Client: The target is 3-oxoacyl-ACP reductase, possibly just one domain of it: MTEEDFDAAYRVHVKGPFFLTQTLLPLIADGGRIVNISSGLTRFSYPGWIAYASMKGAVEVMTRYMAKELGARRIAVNTVAPGAIQTDFSGGMVRDNQDIARQIAEVTALGCPGLPDDIGPMIASLLSEDNRWVNAQRIDVSGGQAI

The starting minibinder is: MSLEELLEKVEEALEEFLKEEEEDFDDDDDEIGFYVVVIKNKDDDEVKDYASPFPFAASAIAIEVGDDYVVFVEVSPSKKGSNGVYVRLKEKEE

Co-folded model of the target and the binder:
């Protein structure tokens, strides 16, 4: 990995979310909710993912600090850590490689890689009033991958 | 705040950030994406519908803003010509 690749990943995954949140913070209602996106790769490890996983680890730390600092405004802050999902991510590797999909299925309690429909509705639910007391959490949404 | 005002502030925030970073980017390679912002009404079934296909692969932030809107920010690897801010709106049905 080049220094340029590292810096780009940092800007995309850490710096962007940090400053965009800071800029939008005056627009967020008191009693509102923030959901950040981490990754299962902060919990389980594969070669080649050290920079990405480190950046997502930073997002998980930021989540706890934001939750603490925004508590006076009753703003809850959580992170969702998706498992392996069949998307365009990483060139569609999980979606398009049957060997990788099978390997993921073998270590996933629910028996298959995820789909975008396995993540989005969970995020929407977390943003609802019914989950108002969920705060400072990292919530693994992986079908039980690598447990 | 009106939806138009929210969009303007989101665009200003992203433009300031992207302007600062553009001087460092080589724009002949689109393997690294930028922010995608999705703003939806928080009480609308469309938050669930949009979030259901939401591409999680990049950094995404879902932020509740005001009474009516949720901002989704997605950053993903992009193809040439797809760098930048994507904002998708759904006005609440009257």
């Amino acid at each position: 990995m080049t220094e340029e690749d590292f810096d780009a990943a940092y800007r995309v995954h850490v710096k962007g979310p940090f400053f965009l949140t800071q800029t939008l913070l005056p627009l967020i209602a008191d009693g509102g909710r923030i959901v950040n996106i981490s990754s299962g790769l902060t919990r389980f490890s594969y070669p080649g993912w050290i920079a990405y996983a480190s950046m997502k680890g930073a997002v998980e730390v930021m989540t706890r600090y934001m939750a603490k600092e925004l508590g006076a405004r009753r703003i809850a802050v959580n992170t969702v850590a998706p498992g392996a999902i069949q998307t365009d991510f990483s060139g569609g590797m999980v979606r398009d490689n049957q060997d990788i999909a099978r390997q993921i299925a073998e270590v996933t309690a629910l028996g298959c890689p995820g789909l975008p429909d396995d993540i989005g509705p969970m995020i929407a639910s977390l943003l609802s009033e019914d989950n108002r007391w969920v705060n400072a959490q990292r919530i693994d949404v992986s079908g039980g991958q690598a447990i | 705040m009106s939806l138009e005002e929210l969009l303007e502030k989101v665009e200003e925030a992203l433009e300031e950030f992207l302007k600062e970073e553009e001087e460092d980017f080589d724009d002949d390679d689109d393997e690294i994406g930028f922010y995608v912002v999705v703003i939806k009404n928080k009480d609308d079934d469309e938050v669930k519908d949009y979030a259901s296909p939401f591409p999680f692969a990049a950094s995404a932030i879902a932020i509740e803003v005001g009474d009516d809107y949720v901002v989704f920010v997605e950053v993903s690897p992009s193809k040439k010509g797809s760098n930048g801010v994507y904002v998708r709106l759904k006005e609440k049905e009257e």

Consultant: All structures and binding effects here are computed predictions, not measurements.

Client: For the first trial, do the binder mutations A62Q and V65W raise, lower or preserve binding?

Consultant: They are predicted to roughly preserve it. Neither version docks convincingly, so there are no contacts to interpret. The starting design stays.

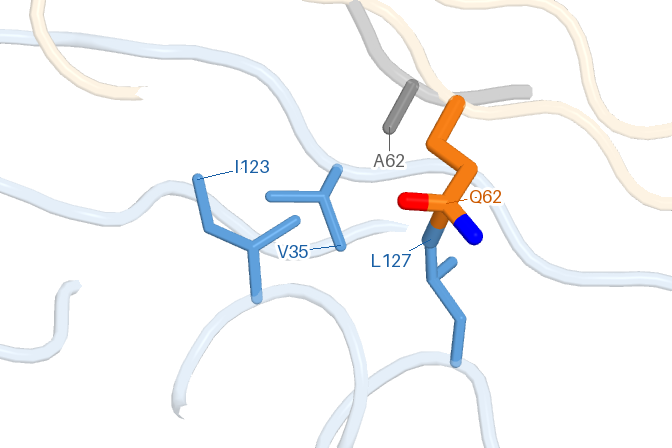
A62Q near target Val35, Ile123 and Leu127, with old side chains gray, new ones orange and target residues blue. Dashes in these pictures mark polar contacts in a single prediction; the text follows the consensus of the predictions, so the two can differ.

Client: Would A13Y with I63S be a gain or a loss?

Consultant: A predicted loss. These change the binder's first helix and second strand, but without a reliable placement, the cause is unclear.

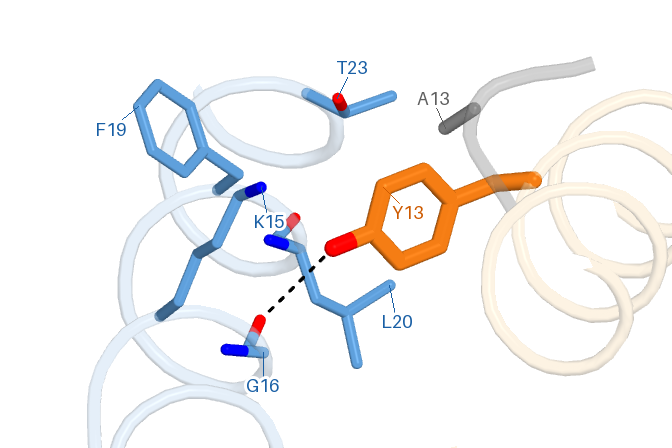
A13Y near target Phe19, Leu20 and Thr23.

Client: Is binding preserved, improved or reduced following L14K, F17Y and G66L?

Consultant: Reduced, in the prediction. Two helix positions become more polar and a strand glycine gains bulk, but docking remains too uncertain to explain the drop.

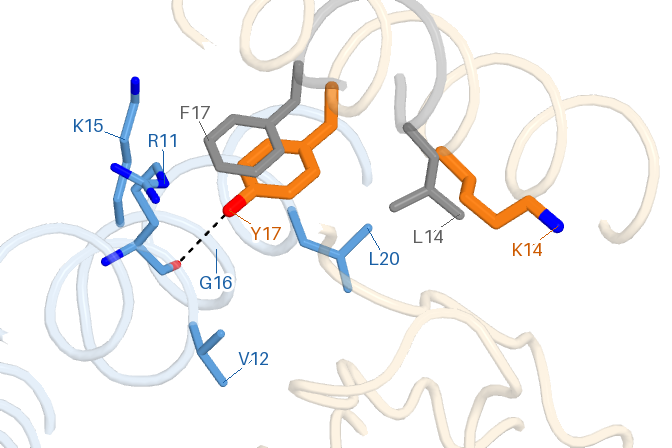
F17Y and L14K near target Lys15, Gly16 and Leu20.

Client: How does P55K with V75L compare with the best design so far?

Consultant: Its predicted affinity is higher, and a credible complex emerges. Leu75, on the binder's third strand, rests against target Val12 and Gly16, while loop residue Lys55 finds no consistent partner. Leucine's extra reach may suit that nonpolar helix surface, though either mutation could be responsible. Both carry forward.

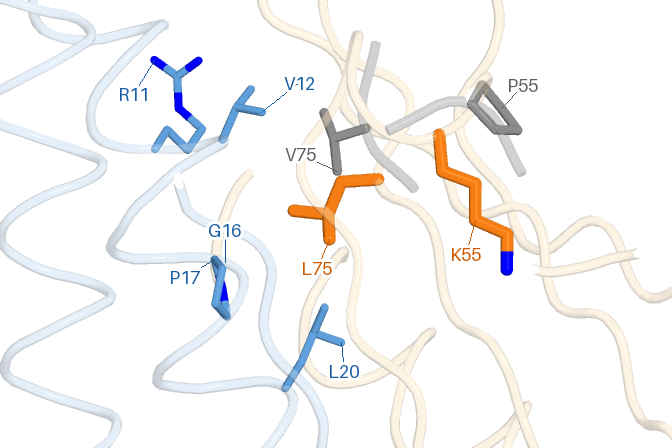
V75L and P55K, with target Val12, Gly16 and Leu20.

Client: Does it bind better with D49I and A60S?

Consultant: No, far worse by prediction, with no dependable docking. Binder Asp49 had no stable target contact, while Ala60 grazed the target strand at Val35 to Ile37. A hydroxyl may be unwelcome there, but these light contacts hardly explain so large a drop.

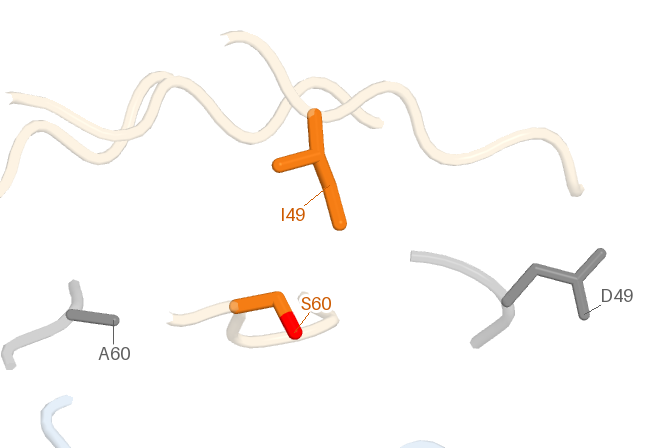
A60S and D49I overlaid on the earlier pose, with no target residue close enough to draw.

Client: What do K9F and I61T do to binding?

Consultant: They lower predicted binding and leave the placement uncertain. Binder Lys9 lay against target Leu27, and Ile61 brushed Pro17, Leu20 and their neighbors. Threonine may be too polar for that patch, though its effect is inseparable from K9F's.

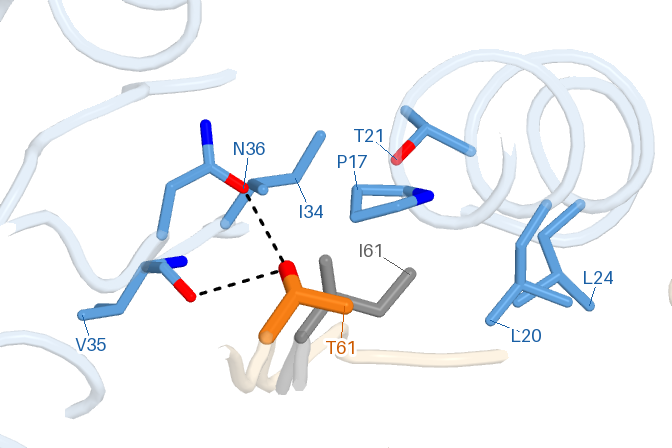
I61T near target Pro17, Leu20 and Val35.

Client: Are A13Q and I63E a gain or a loss?

Consultant: A large predicted loss, with no clear binding arrangement left. Binder Ala13 sat against target Thr23, and Ile63 nestled among Leu24, Ile28 and Ile34. Burying a charge among those hydrocarbons is probably costly, and glutamine may crowd alanine's spot.

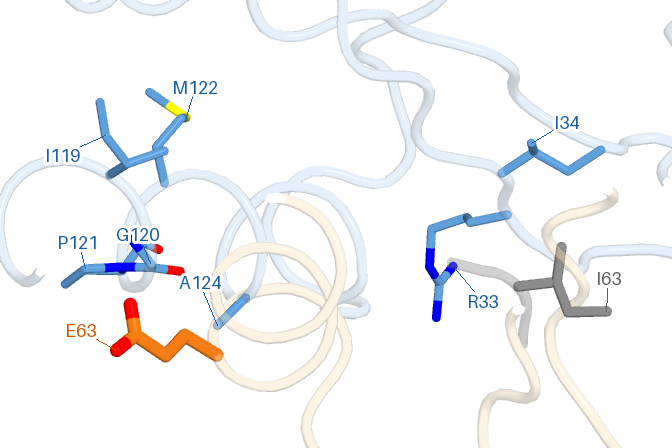
I63E overlaid on the earlier pose, near target Arg33 and Ile34.

Client: How does binding respond to A58S, V65F and P77L?

Consultant: It is essentially preserved in the prediction. Binder residue 58 shifts its light contact from target His13 to Ile37 and Lys56. Phe65 loses valine's contact with target Leu27, while Leu77 meets Val12 as proline did. Gains and losses elsewhere may cancel out. None of these carries forward.

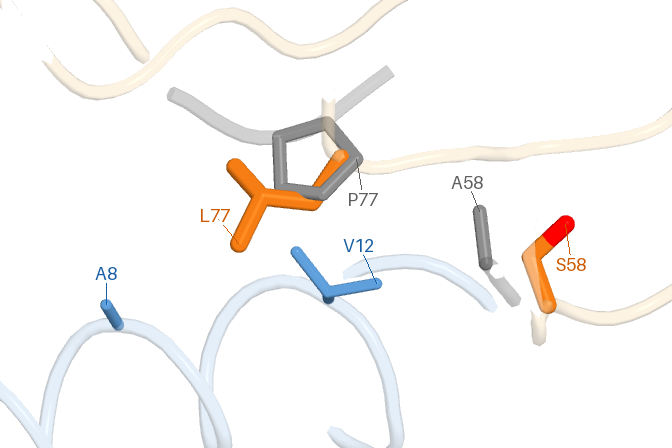
A58S and P77L, with target Ala8 and Val12.

Client: How does L6M with I32V compare?

Consultant: It falls short in predicted affinity and docks unreliably. Binder Leu6 skimmed target Leu27, and loop residue Ile32 leaned on Arg11. The shorter valine may lose that support, but methionine could also contribute.

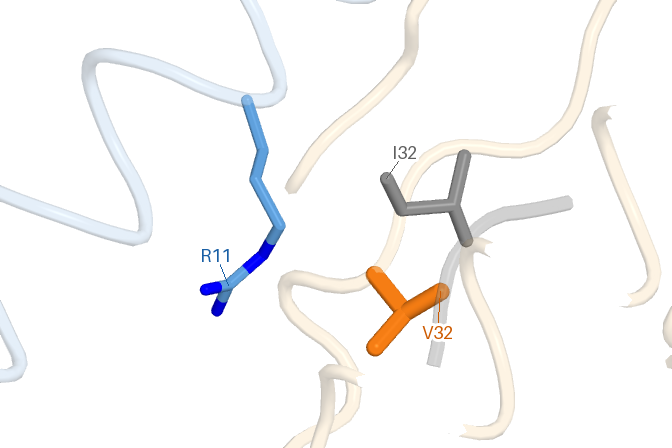
I32V beside target Arg11.

Client: Is binding better with K48Y and F56Y?

Consultant: No, it is predicted to be worse, and the placement becomes doubtful. Binder Lys48, on the second helix, lay along target Pro121 and Ala124, while Phe56 just reached Phe89. A rigid ring may fit less well than lysine's flexible chain, though neither mutation is isolated.

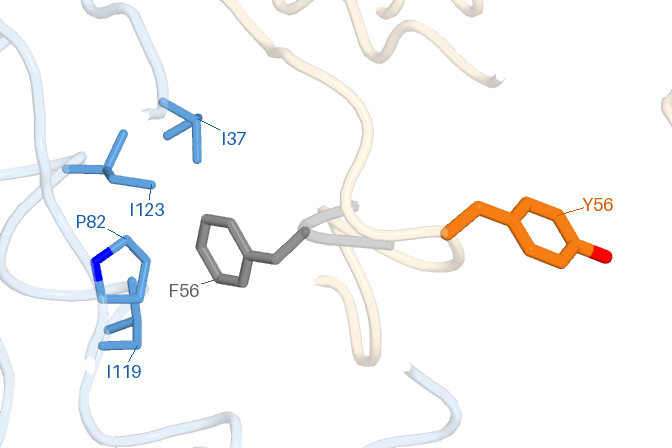
F56Y overlaid on the earlier pose, near target Ile37, Pro82 and Ile119.

Client: Do D24K and A62I raise or lower binding?

Consultant: They raise predicted binding. Binder residue 62 keeps its backbone hydrogen bond to target Val35, and isoleucine adds packing against Val35 and Ile123. Binder Ala13 and Pro77 also gain contacts with target Leu24 and Ala8. Lys24 places a like charge near target Lys15, so the added packing seems the likelier explanation. Both mutations are kept.

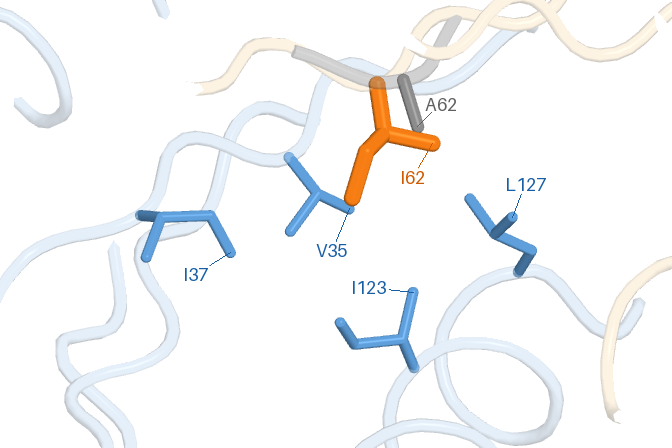
A62I near target Val35, Ile37 and Ile123.

Client: Would F17M with V70I be a gain or a loss?

Consultant: A predicted loss. Binder Phe17 covered target Lys15, Gly16 and Leu20, whereas methionine meets Phe19 and Leu20. Residue 70 touches target Leu127 either way. Binder Met1, Ala13 and Glu21 also lose contacts, although others gather around target Leu20. The flat ring may seat the binder's helix better.

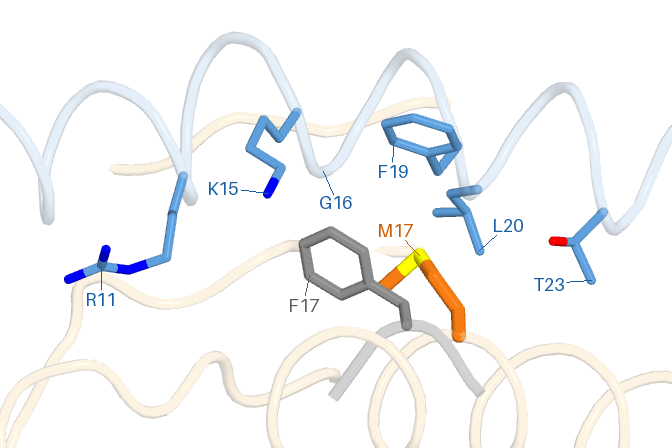
F17M near target Lys15, Gly16, Phe19 and Leu20.

Client: What happens to binding following F54G and A57D?

Consultant: It improves in the prediction. Binder Phe54 had no lasting contact, while glycine grazes target Thr87 and Asp88. Asp57 retains a light touch on target Phe89 and adds His13. Binder Ser52 gains a hydrogen bond to the backbone of target Pro116, while Ala58 loses one to Lys56. Glycine's flexibility may let the loop resettle. Both mutations carry forward.

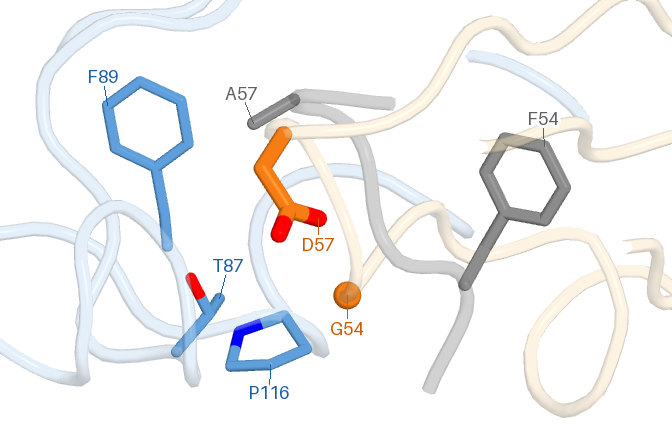
F54G and A57D near target Thr87, Phe89 and Pro116, with the old binder overlaid on the new pose.

Client: How does S52V with L75A compare with the best design so far?

Consultant: It falls far short in predicted affinity, with no trustworthy docking. Valine cannot make binder Ser52's side-chain hydrogen bond to target Pro116, and alanine lacks Leu75's reach across target Val12, Gly16 and Leu20. Either loss could matter.

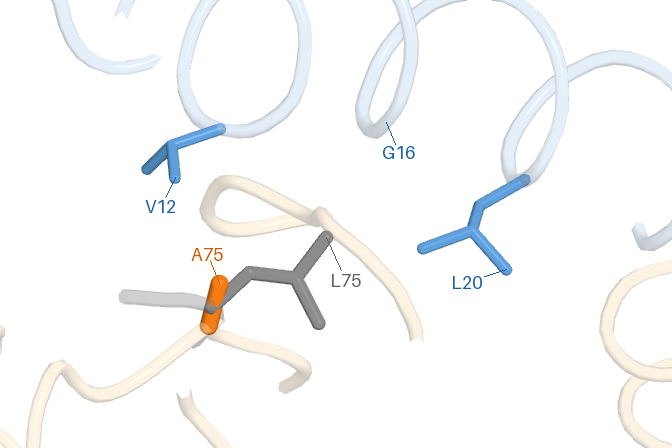
L75A near target Val12, Gly16 and Leu20.

Client: Does it bind better with K48N, G54R and L75Y?

Consultant: No, predicted binding is much worse, and the complex is poorly defined. Binder Lys48 touched target Pro121, Gly54 skirted Thr87 and Asp88, and Leu75 fitted against the helix around Gly16. Asparagine may be too short, and arginine or tyrosine too bulky, but their effects cannot be separated.

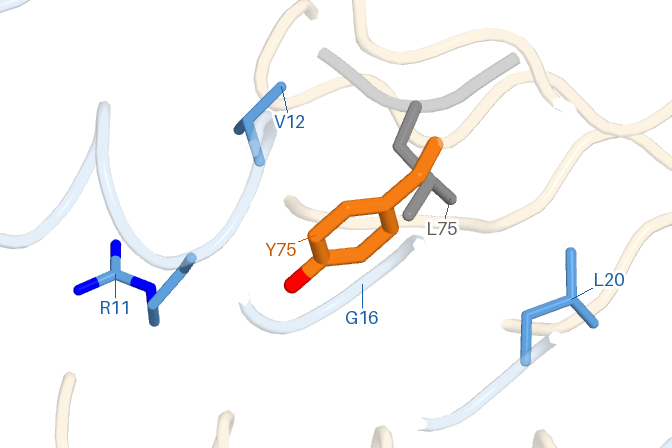
L75Y near target Val12, Gly16 and Leu20.

Client: Do S59T and I62D raise, lower or preserve binding?

Consultant: They sharply lower predicted binding, leaving no convincing placement. Binder Ser59 hydrogen-bonded to the backbone of target Val12 and touched His13, while Ile62 paired with Val35 and lay against it and Ile37. Threonine retains a hydroxyl, so aspartate's charge on that nonpolar strand is the stronger suspect.

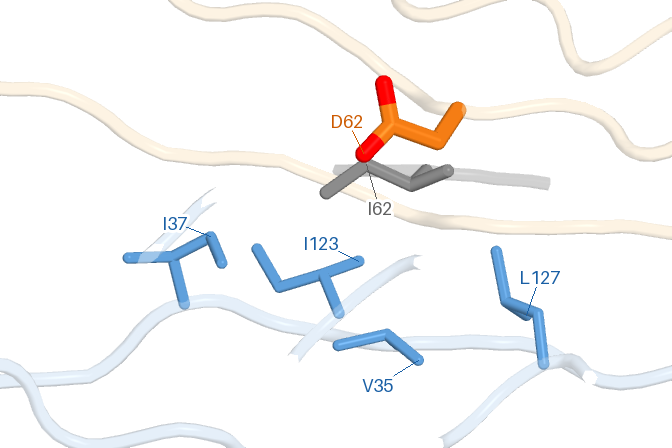
I62D near target Val35, Ile37 and Ile123.

Client: Are S52N, F56E and V65F a gain or a loss?

Consultant: A predicted gain. Binder Asn52 hydrogen-bonds to the backbone of target Gly120 as well as Pro116. Residue 56 gives up packing on target Ile37 and Ile119 and a backbone bond to Tyr52; as glutamate, it lies against Phe89 and Ser90 and hydrogen-bonds to Gly91's backbone. Phe65 extends valine's contact with target Leu27 to Leu24 and Ile28, although binder Ile63 loses Leu24. V65F made no steady contact earlier, so its fit seems to depend on its surroundings. All three are kept.

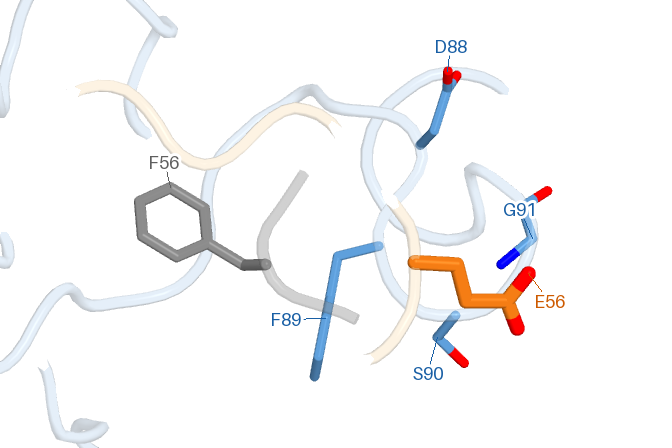
F56E near target Phe89, Ser90 and Gly91, with the old binder overlaid on the new pose.

Client: Is binding preserved, improved or reduced following L14A and A51D?

Consultant: Greatly reduced, by prediction. Binder residue 14 only brushes target Leu20 either way. Ala51 lightly touched target Gly120 and Ile123, while aspartate presses on Pro116. Despite some new packing elsewhere, binder Asn52 loses its bond to target Pro116, Ala60 its backbone pairing with Ile37, and Phe65 its contact with Leu24. Aspartate may displace the loop, or the smaller alanine may loosen the binder's fold.

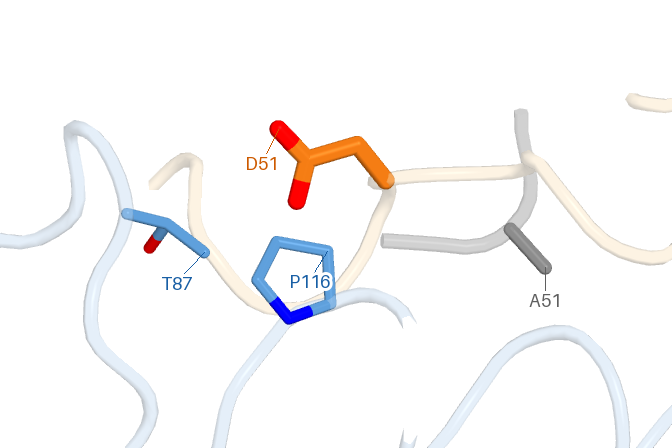
A51D near target Thr87 and Pro116, with the old binder overlaid on the new pose.

Client: Which design comes out best overall?

Consultant: The one carrying D24K, S52N, F54G, P55K, F56E, A57D, A62I, V65F and V75L. It is predicted to bind far better than the start, with a confidently modelled interface: MSLEELLEKVEEALEEFLKEEEEKFDDDDDEIGFYVVVIKNKDDDEVKDYANPGKEDASAIIIEFGDDYVVFVELSPSKKGSNGVYVRLKEKEE

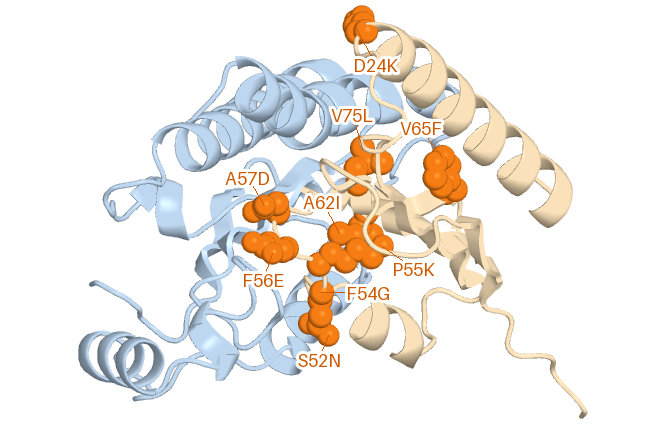
The final complex, with the target pale blue, the binder pale orange and mutated side chains as orange spheres.

Client: What does this target want from a binder?

Consultant: The predictions favor a strand that pairs with the target's own, through backbone bonds from binder Ala60, Ile62 and Glu64 to target Ile37, Val35 and Arg33. Around it they favor nonpolar side chains: binder Ile62 toward target Ile123, Ile63 and Phe65 by Ile28, and Phe17 and Leu75 over Gly16 and Leu20.

Polar groups suit the edges. Binder Asn52, Glu56 and Ser59 hydrogen-bond to target backbone, Glu21 forms salt bridges with target Arg11 and Lys15, and Glu64 forms one with Arg33.

Since the mutations came in groups, the cautions are inferences. The predictions argue against acidic residues at binder positions 51, 62 and 63, losing the hydrogen-bond donor at 52, replacing the ring at 17 with methionine, and going much smaller or bulkier than leucine at 75.